Researcher: A loop histidine, with an arginine beside it, marks the binding site on this TPM domain-containing protein from Pseudomonadota.

The target sequence is: MAMQQSLSRTLRSLTSAPWQHRWLNDKAMHKLESVLAEAERGHSGEIRLLIERHLPLSVAWHQDVRTRAEDCFAHLRVWDTAARSGVLVYVNLAQRRLEIVADRGISAVVTQARWQALCDAALDVMRSGQYVRALSQLLENIGAEMRTHYGMPDDPHGNELPNRIETR

The starting minibinder, 63 residues long, is: SKEIIIAIILFLIYALFLRFEFYEYIKKNDKKYYNKYYRDFYINDMKFLIKLIKKLIKKLKKQ

This is the structural model for those sequences.
């Protein structure tokens, strides 16, 4: 039932401990920034990464994680690309969820089921405690998908979104 | 039951402490990545928990 899922999300957010997120440090951020930069090469698409440590409690009570990711996509203006080729990778650590929100241009050629398969594979790696590796592999796989559909022979420099990684 | 409501209230009071510690940890240890949303998140979380506690106390008094 919807009430049971709302309670479960709220409890996960409430009981998340800050030391569970210690892996998210300067070294991890530098690695993820390097991987993301490489994932954006060879295609005209743009990738943003948002890592939320938890959901605010009122959000956890009222919204599922997918809806939160879609709201964040809008608020971060990931849609603001010339080719409608922005992709948000949303990570919620307390909820142990990964969501990929793609703009209309990407969604026309890559299915949500394909994105979900990539997220599920990354979640399997996260279960072993390898968070940076899991996200790095996810970003590499997303880049590969975009090169298949938006490939460019040269390095893409065009309409990149500013501030590729945000944490909350 | 009255005992279950009291236990939930005590848990929620402890949860206020957990939320305070969580946000203080982030503020102290993630200054580089700290952003304008943390103050709003903290305020909203405290309001959410306090509202639930008040609701349960009111329900307990009606018993």

How is each substitution judged?

Modeller: Each step is compared with the parent sequence, meaning the best design so far. Every structure, and every gain, loss or neutral effect, is a computational estimate rather than a measurement.

Researcher: What does asparagine 35 to glutamine do, in the loop between the binder's helices?

Modeller: It is predicted to leave binding about the same, so the parent sequence stays. Asn35 hydrogen-bonds to the backbone of target Thr167, while Gln35 finds no lasting partner. Nearby changes may cancel out: binder Tyr37 gains a hydrogen bond to target Glu166, and binder Tyr38 loses one to target Arg53.

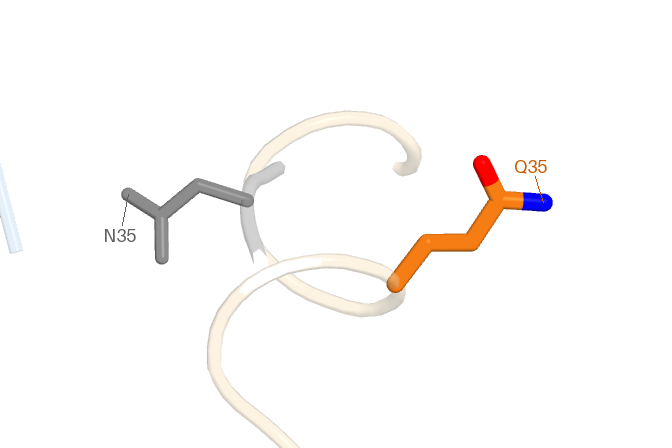
Asparagine 35 to glutamine, with the old binder laid onto the new pose, the old side chain gray and the new orange; target residues, otherwise blue, are too distant to draw. These views use one predicted model apiece and draw its polar contacts as dashes; the text follows the consensus of the predictions, so the two can differ.

Researcher: And alanine 15 to leucine, in the first helix?

Modeller: That is expected to hurt badly. Ala15 rests against target Leu14, and with leucine the binder cannot be placed reliably. There may be room here only for a small side chain.

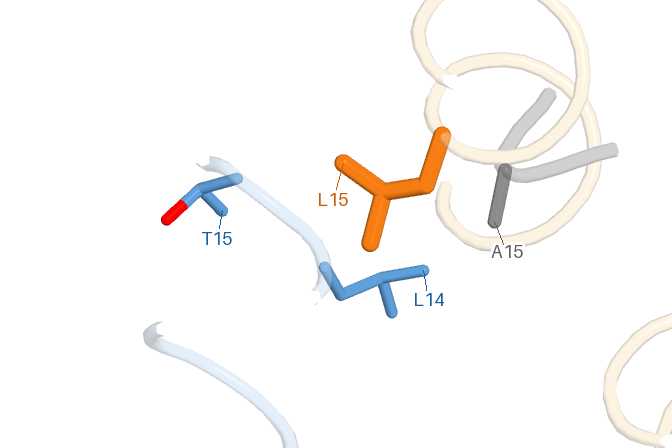
Alanine 15 to leucine, with target Leu14 and Thr15.

Researcher: What about arginine 19 to threonine, one turn along?

Modeller: It is predicted to impair binding. Arg19 hydrogen-bonds to target His54 and the backbone of target Ser13 and Leu14, and lies against Leu14 and Leu57. The variant's position is uncertain, but threonine is probably too short to bridge those two stretches of the target.

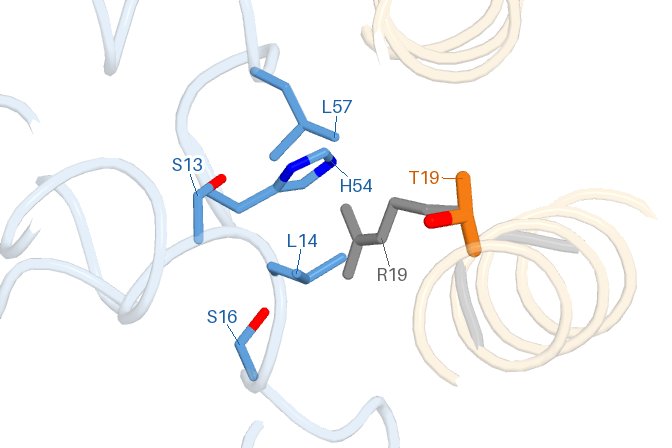
Arginine 19 to threonine, laid onto the earlier pose, with target Ser13, Leu14, His54 and Leu57.

Researcher: How does leucine 49 to methionine fare, in the second helix?

Modeller: The substitution is predicted to impair binding severely. Leu49 meets target Leu57, and no dependable arrangement emerges with methionine. Leucine's branched shape may matter, though that contact hardly explains so large an effect.

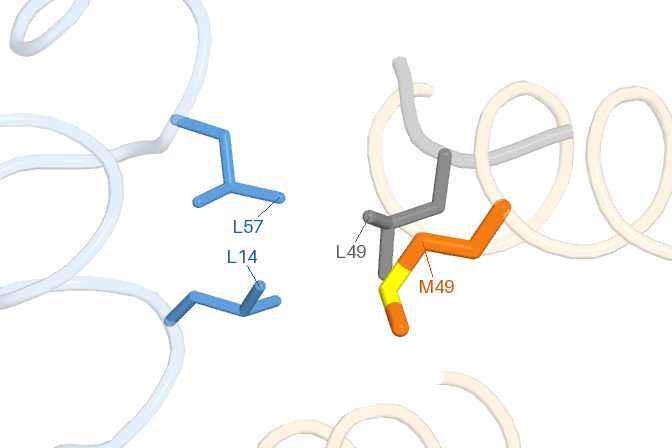
Leucine 49 to methionine, with target Leu14 and Leu57.

Researcher: And leucine 18 to tyrosine, in the first helix?

Modeller: Little change in binding is expected, and leucine stays. Binder Leu18 only grazes target Leu14. Tyrosine settles against target Thr15, and binder Arg19 adds a hydrogen bond to target Ser13, but these contacts bring no clear advantage.

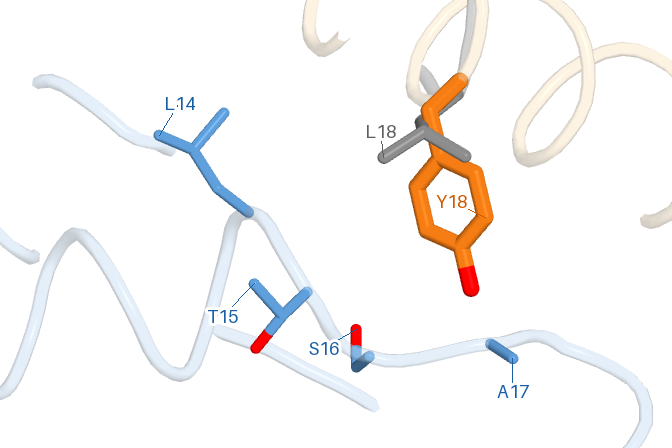
Leucine 18 to tyrosine, with target Leu14, Thr15, Ser16 and Ala17.

Researcher: What about leucine 18 to valine?

Modeller: Valine is expected to hurt, and it leaves the binder's placement unresolved. Leucine's faint contact with target Leu14 does not account for that. Perhaps valine, which branches next to the backbone, suits the helix less than leucine or tyrosine does.

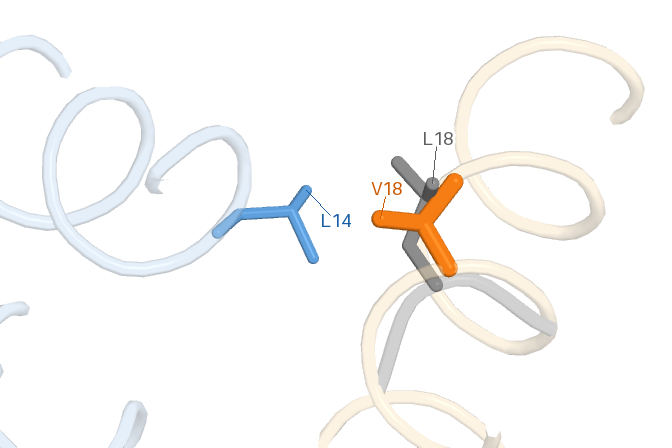
Leucine 18 to valine, laid onto the earlier pose, with target Leu14.

Researcher: Farther along that helix, what does tyrosine 25 to phenylalanine do?

Modeller: This step is predicted to impair binding. Tyr25 lies against target Pro18, whereas the variant gives no trustworthy complex. Phenylalanine keeps the ring and lacks only the hydroxyl, so the contacts leave this result unexplained.

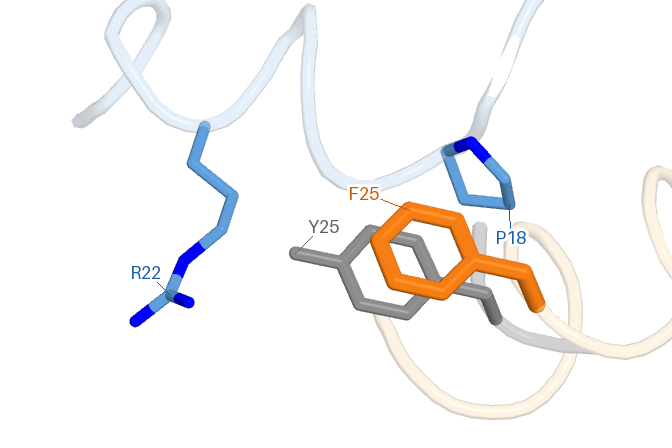
Tyrosine 25 to phenylalanine, with target Pro18 and Arg22.

Researcher: And lysine 32 to asparagine, in the loop?

Modeller: It is expected to hurt. Lys32 merely brushes target Asp26 and His30, and with asparagine the docking is uncertain. A positive charge may be useful near that aspartate, but the evidence is thin.

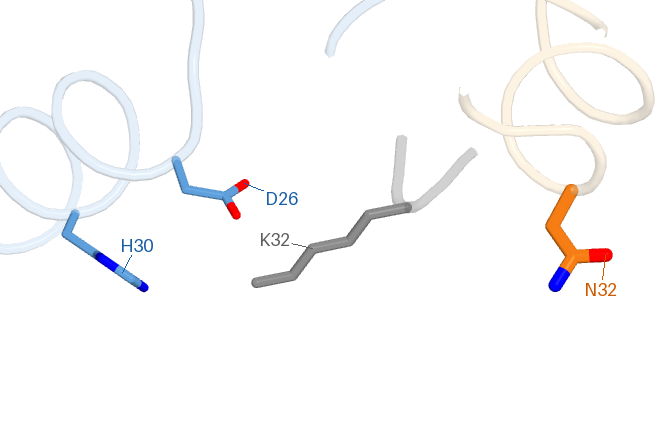
Lysine 32 to asparagine, laid onto the earlier pose, with target Asp26 and His30.

Researcher: What follows from aspartate 45 to valine, in the second helix?

Modeller: Binding is predicted to be greatly impaired. Asp45 sits against target Leu57 and hydrogen-bonds to its backbone. Valine's side chain cannot make that bond, which may be why the variant has no reliable placement.

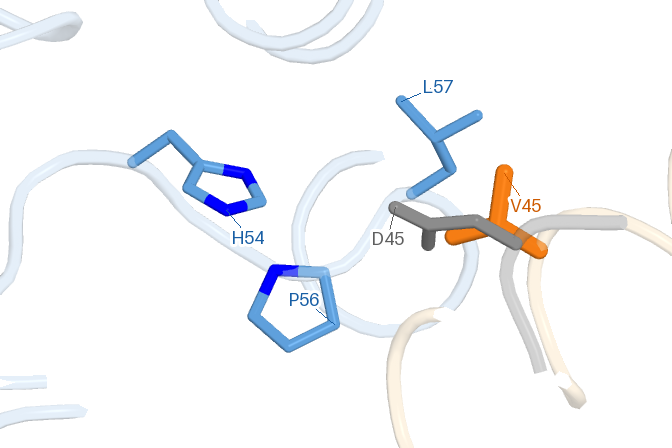
Aspartate 45 to valine, laid onto the earlier pose, with target His54, Pro56 and Leu57.

Researcher: And tyrosine 38 to valine, earlier in that helix?

Modeller: That is expected to hurt a great deal. Tyr38 hydrogen-bonds to target Arg53 and to the backbone of target Arg168, which it also leans on. Valine's contacts cannot be assigned, but it plausibly lacks the reach and polarity for this spot.

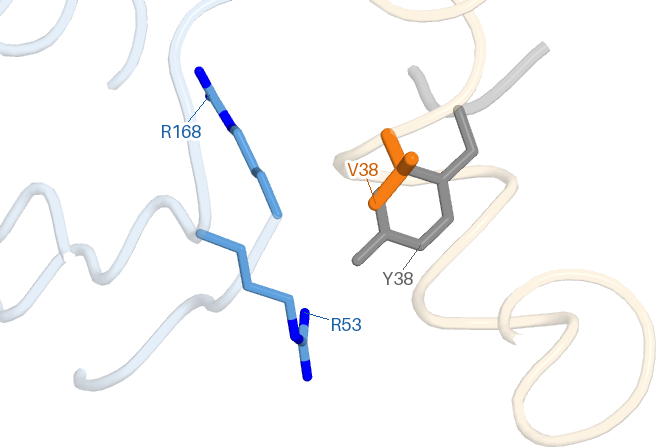
Tyrosine 38 to valine, laid onto the earlier pose, with target Arg53 and Arg168.

Researcher: How about phenylalanine 48 to tryptophan, also in the second helix?

Modeller: Tryptophan is predicted to impair binding, so the starting design remains the parent sequence. Phe48 fits against target Leu57, Ser58 and Trp61. The variant's arrangement is unclear, and the larger ring may be hard to accommodate.

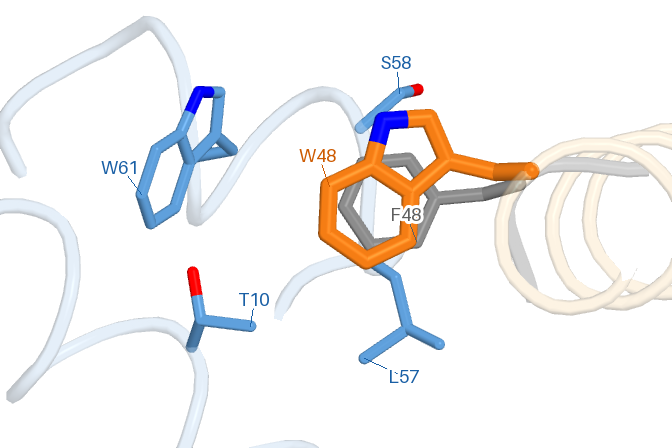
Phenylalanine 48 to tryptophan, with target Thr10, Leu57, Ser58 and Trp61.

Researcher: What does phenylalanine 22 to glutamate do, in the first helix?

Modeller: It is predicted to improve binding greatly, and it enters the parent sequence. Phe22 touches target Ala17, Pro18, His21, Arg53 and His54. Glu22 keeps contact with Pro18 and Arg53 and forms a salt bridge with that arginine, a charge pairing that probably drives the gain.

The surroundings shift too. Binder Phe11 reaches target Thr15, and binder Leu18 reaches target Ala17 and Trp19. Binder Tyr23 and Tyr25 lose packing, and binder Asp30 gives up its own salt bridge to Arg53.

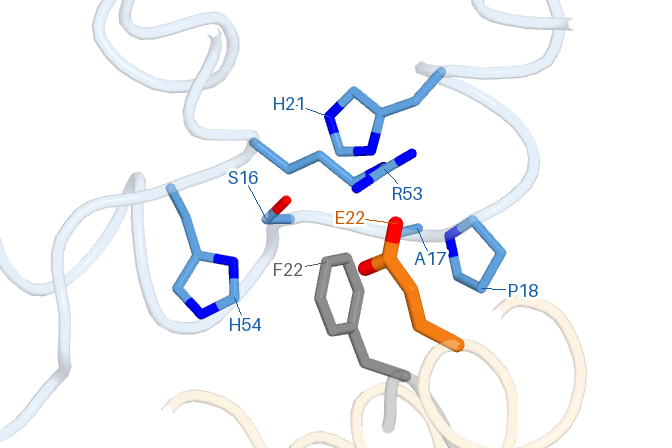
Phenylalanine 22 to glutamate, with target Ala17, Pro18, His21, Arg53 and His54.

Researcher: On that background, what about arginine 19 to serine?

Modeller: Serine is expected to hurt severely. Arg19 still links the backbone of target Ser13 and Leu14 to target His54, and without it no convincing complex forms in the prediction. As with threonine, a short hydroxyl side chain seems unable to span the gap.

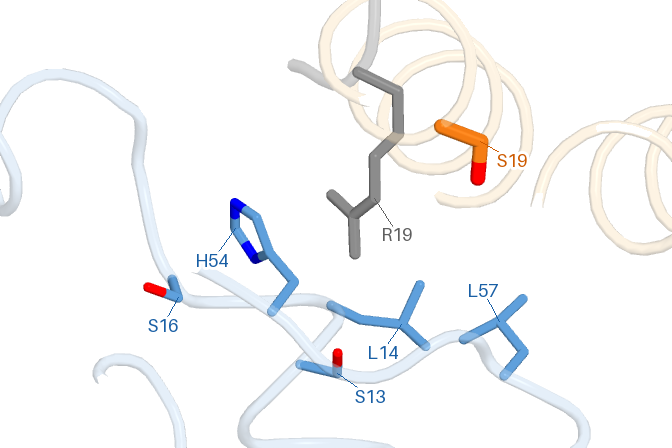
Arginine 19 to serine, with target Ser13, Leu14, His54 and Leu57.

Researcher: And aspartate 30 to leucine, in the loop?

Modeller: This substitution is expected to help, and it is carried forward. With Glu22 present, Asp30 has no steady partner on the target. Leu30 nestles against target Asn25 and Asp26, and binder Tyr33 gains contact with target Thr167. The benefit may come from added packing and from removing a negative charge near Asp26.

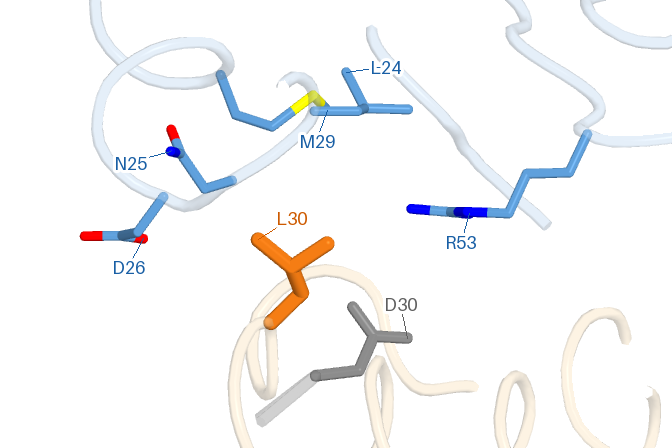
Aspartate 30 to leucine, with target Asn25, Asp26, Met29 and Arg53.

Researcher: What about tyrosine 37 to aspartate together with tyrosine 38 to glutamine, in the second helix?

Modeller: The pair is predicted to improve binding, and both join the parent sequence. Going into this step, Tyr37 touches and hydrogen-bonds to target Trp79, while Asp37 only skims target Arg168. Tyr38 by now just rests against Arg168, as does Gln38. An acid and a long polar side chain may suit the arginine's surroundings, but the contacts show no obvious gain, and neither substitution can be credited alone.

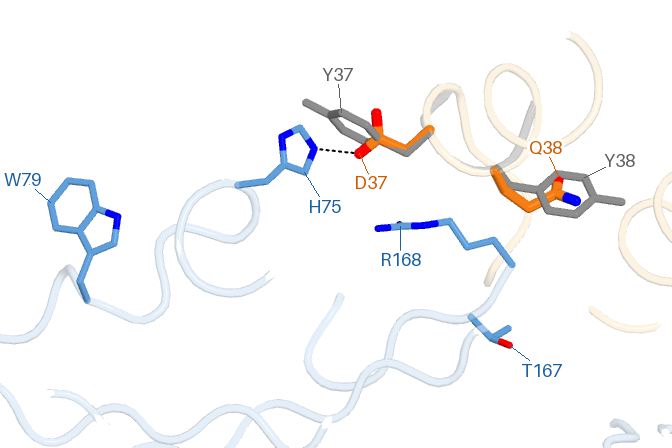
Tyrosine 37 to aspartate and tyrosine 38 to glutamine, with target His75, Trp79, Thr167 and Arg168.

Researcher: And phenylalanine 48 to proline?

Modeller: Proline is expected to hurt and is not kept. Phe48 lies against target Leu57 and Ser58, whereas Pro48 holds no stable contact and may distort the helix. Elsewhere, binder Glu22 gains a hydrogen bond to target Ser16 but loses packing against target Arg53, and binder Leu30 parts from target Asp26. Taken with tryptophan, this suggests that phenylalanine's size suits the patch.

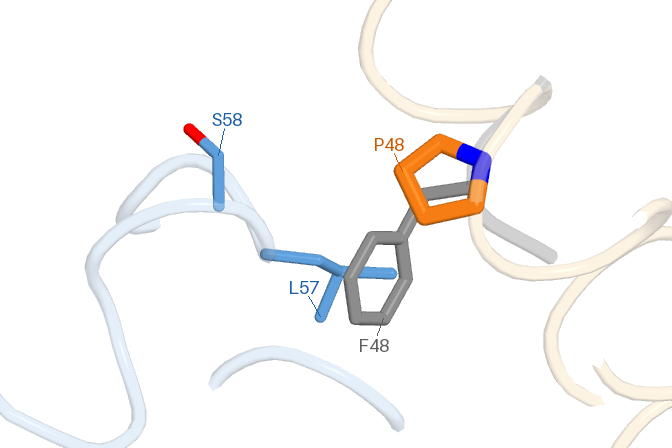
Phenylalanine 48 to proline, with target Leu57 and Ser58.

Researcher: Which design comes out best overall?

Modeller: The one carrying Glu22, Leu30, Asp37 and Gln38. Its interface is modelled with confidence, and it is predicted to bind far better than the start.

Its sequence is: SKEIIIAIILFLIYALFLRFEEYEYIKKNLKKYYNKDQRDFYINDMKFLIKLIKKLIKKLKKQ

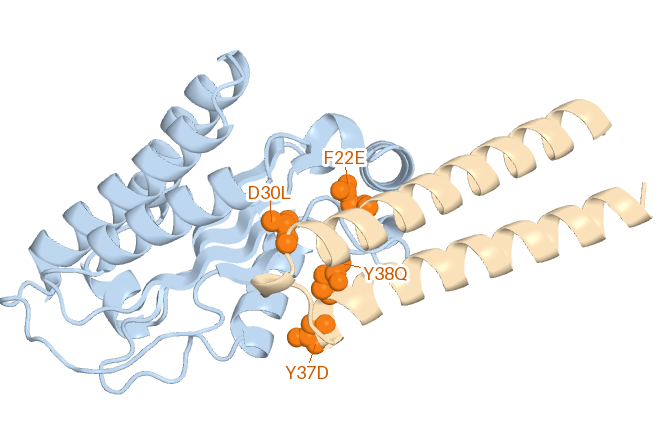
The final complex, with the target pale blue, the binder pale orange and side chains that differ from the start as orange spheres.

Researcher: What does this target want from a binder?

Modeller: The predictions favor polar anchors along the target loop from Arg53 to Leu57. Binder Glu22 supplies an acid for Arg53, binder Arg19 reaches from His54 to the backbone of target Ser13 and Leu14, and binder Asp45 hydrogen-bonds to His54 and the Leu57 backbone.

Around these, they favor fitted hydrophobic side chains: binder Phe11 against target Leu14, binder Leu18 against target Pro18 and Trp19, binder Phe48 and Leu49 against target Leu57, and binder Leu30 once Glu22 pairs with Arg53. Near target Arg168, they prefer binder Asp37 and Gln38, taken together, to the tyrosines.

On the binder, they disfavor bulk at position 15, short side chains at 19, valine at 18, 38 or 45, asparagine at 32, and tryptophan or proline at 48. Even mild-looking changes, such as phenylalanine at 25 or methionine at 49, are expected to hurt.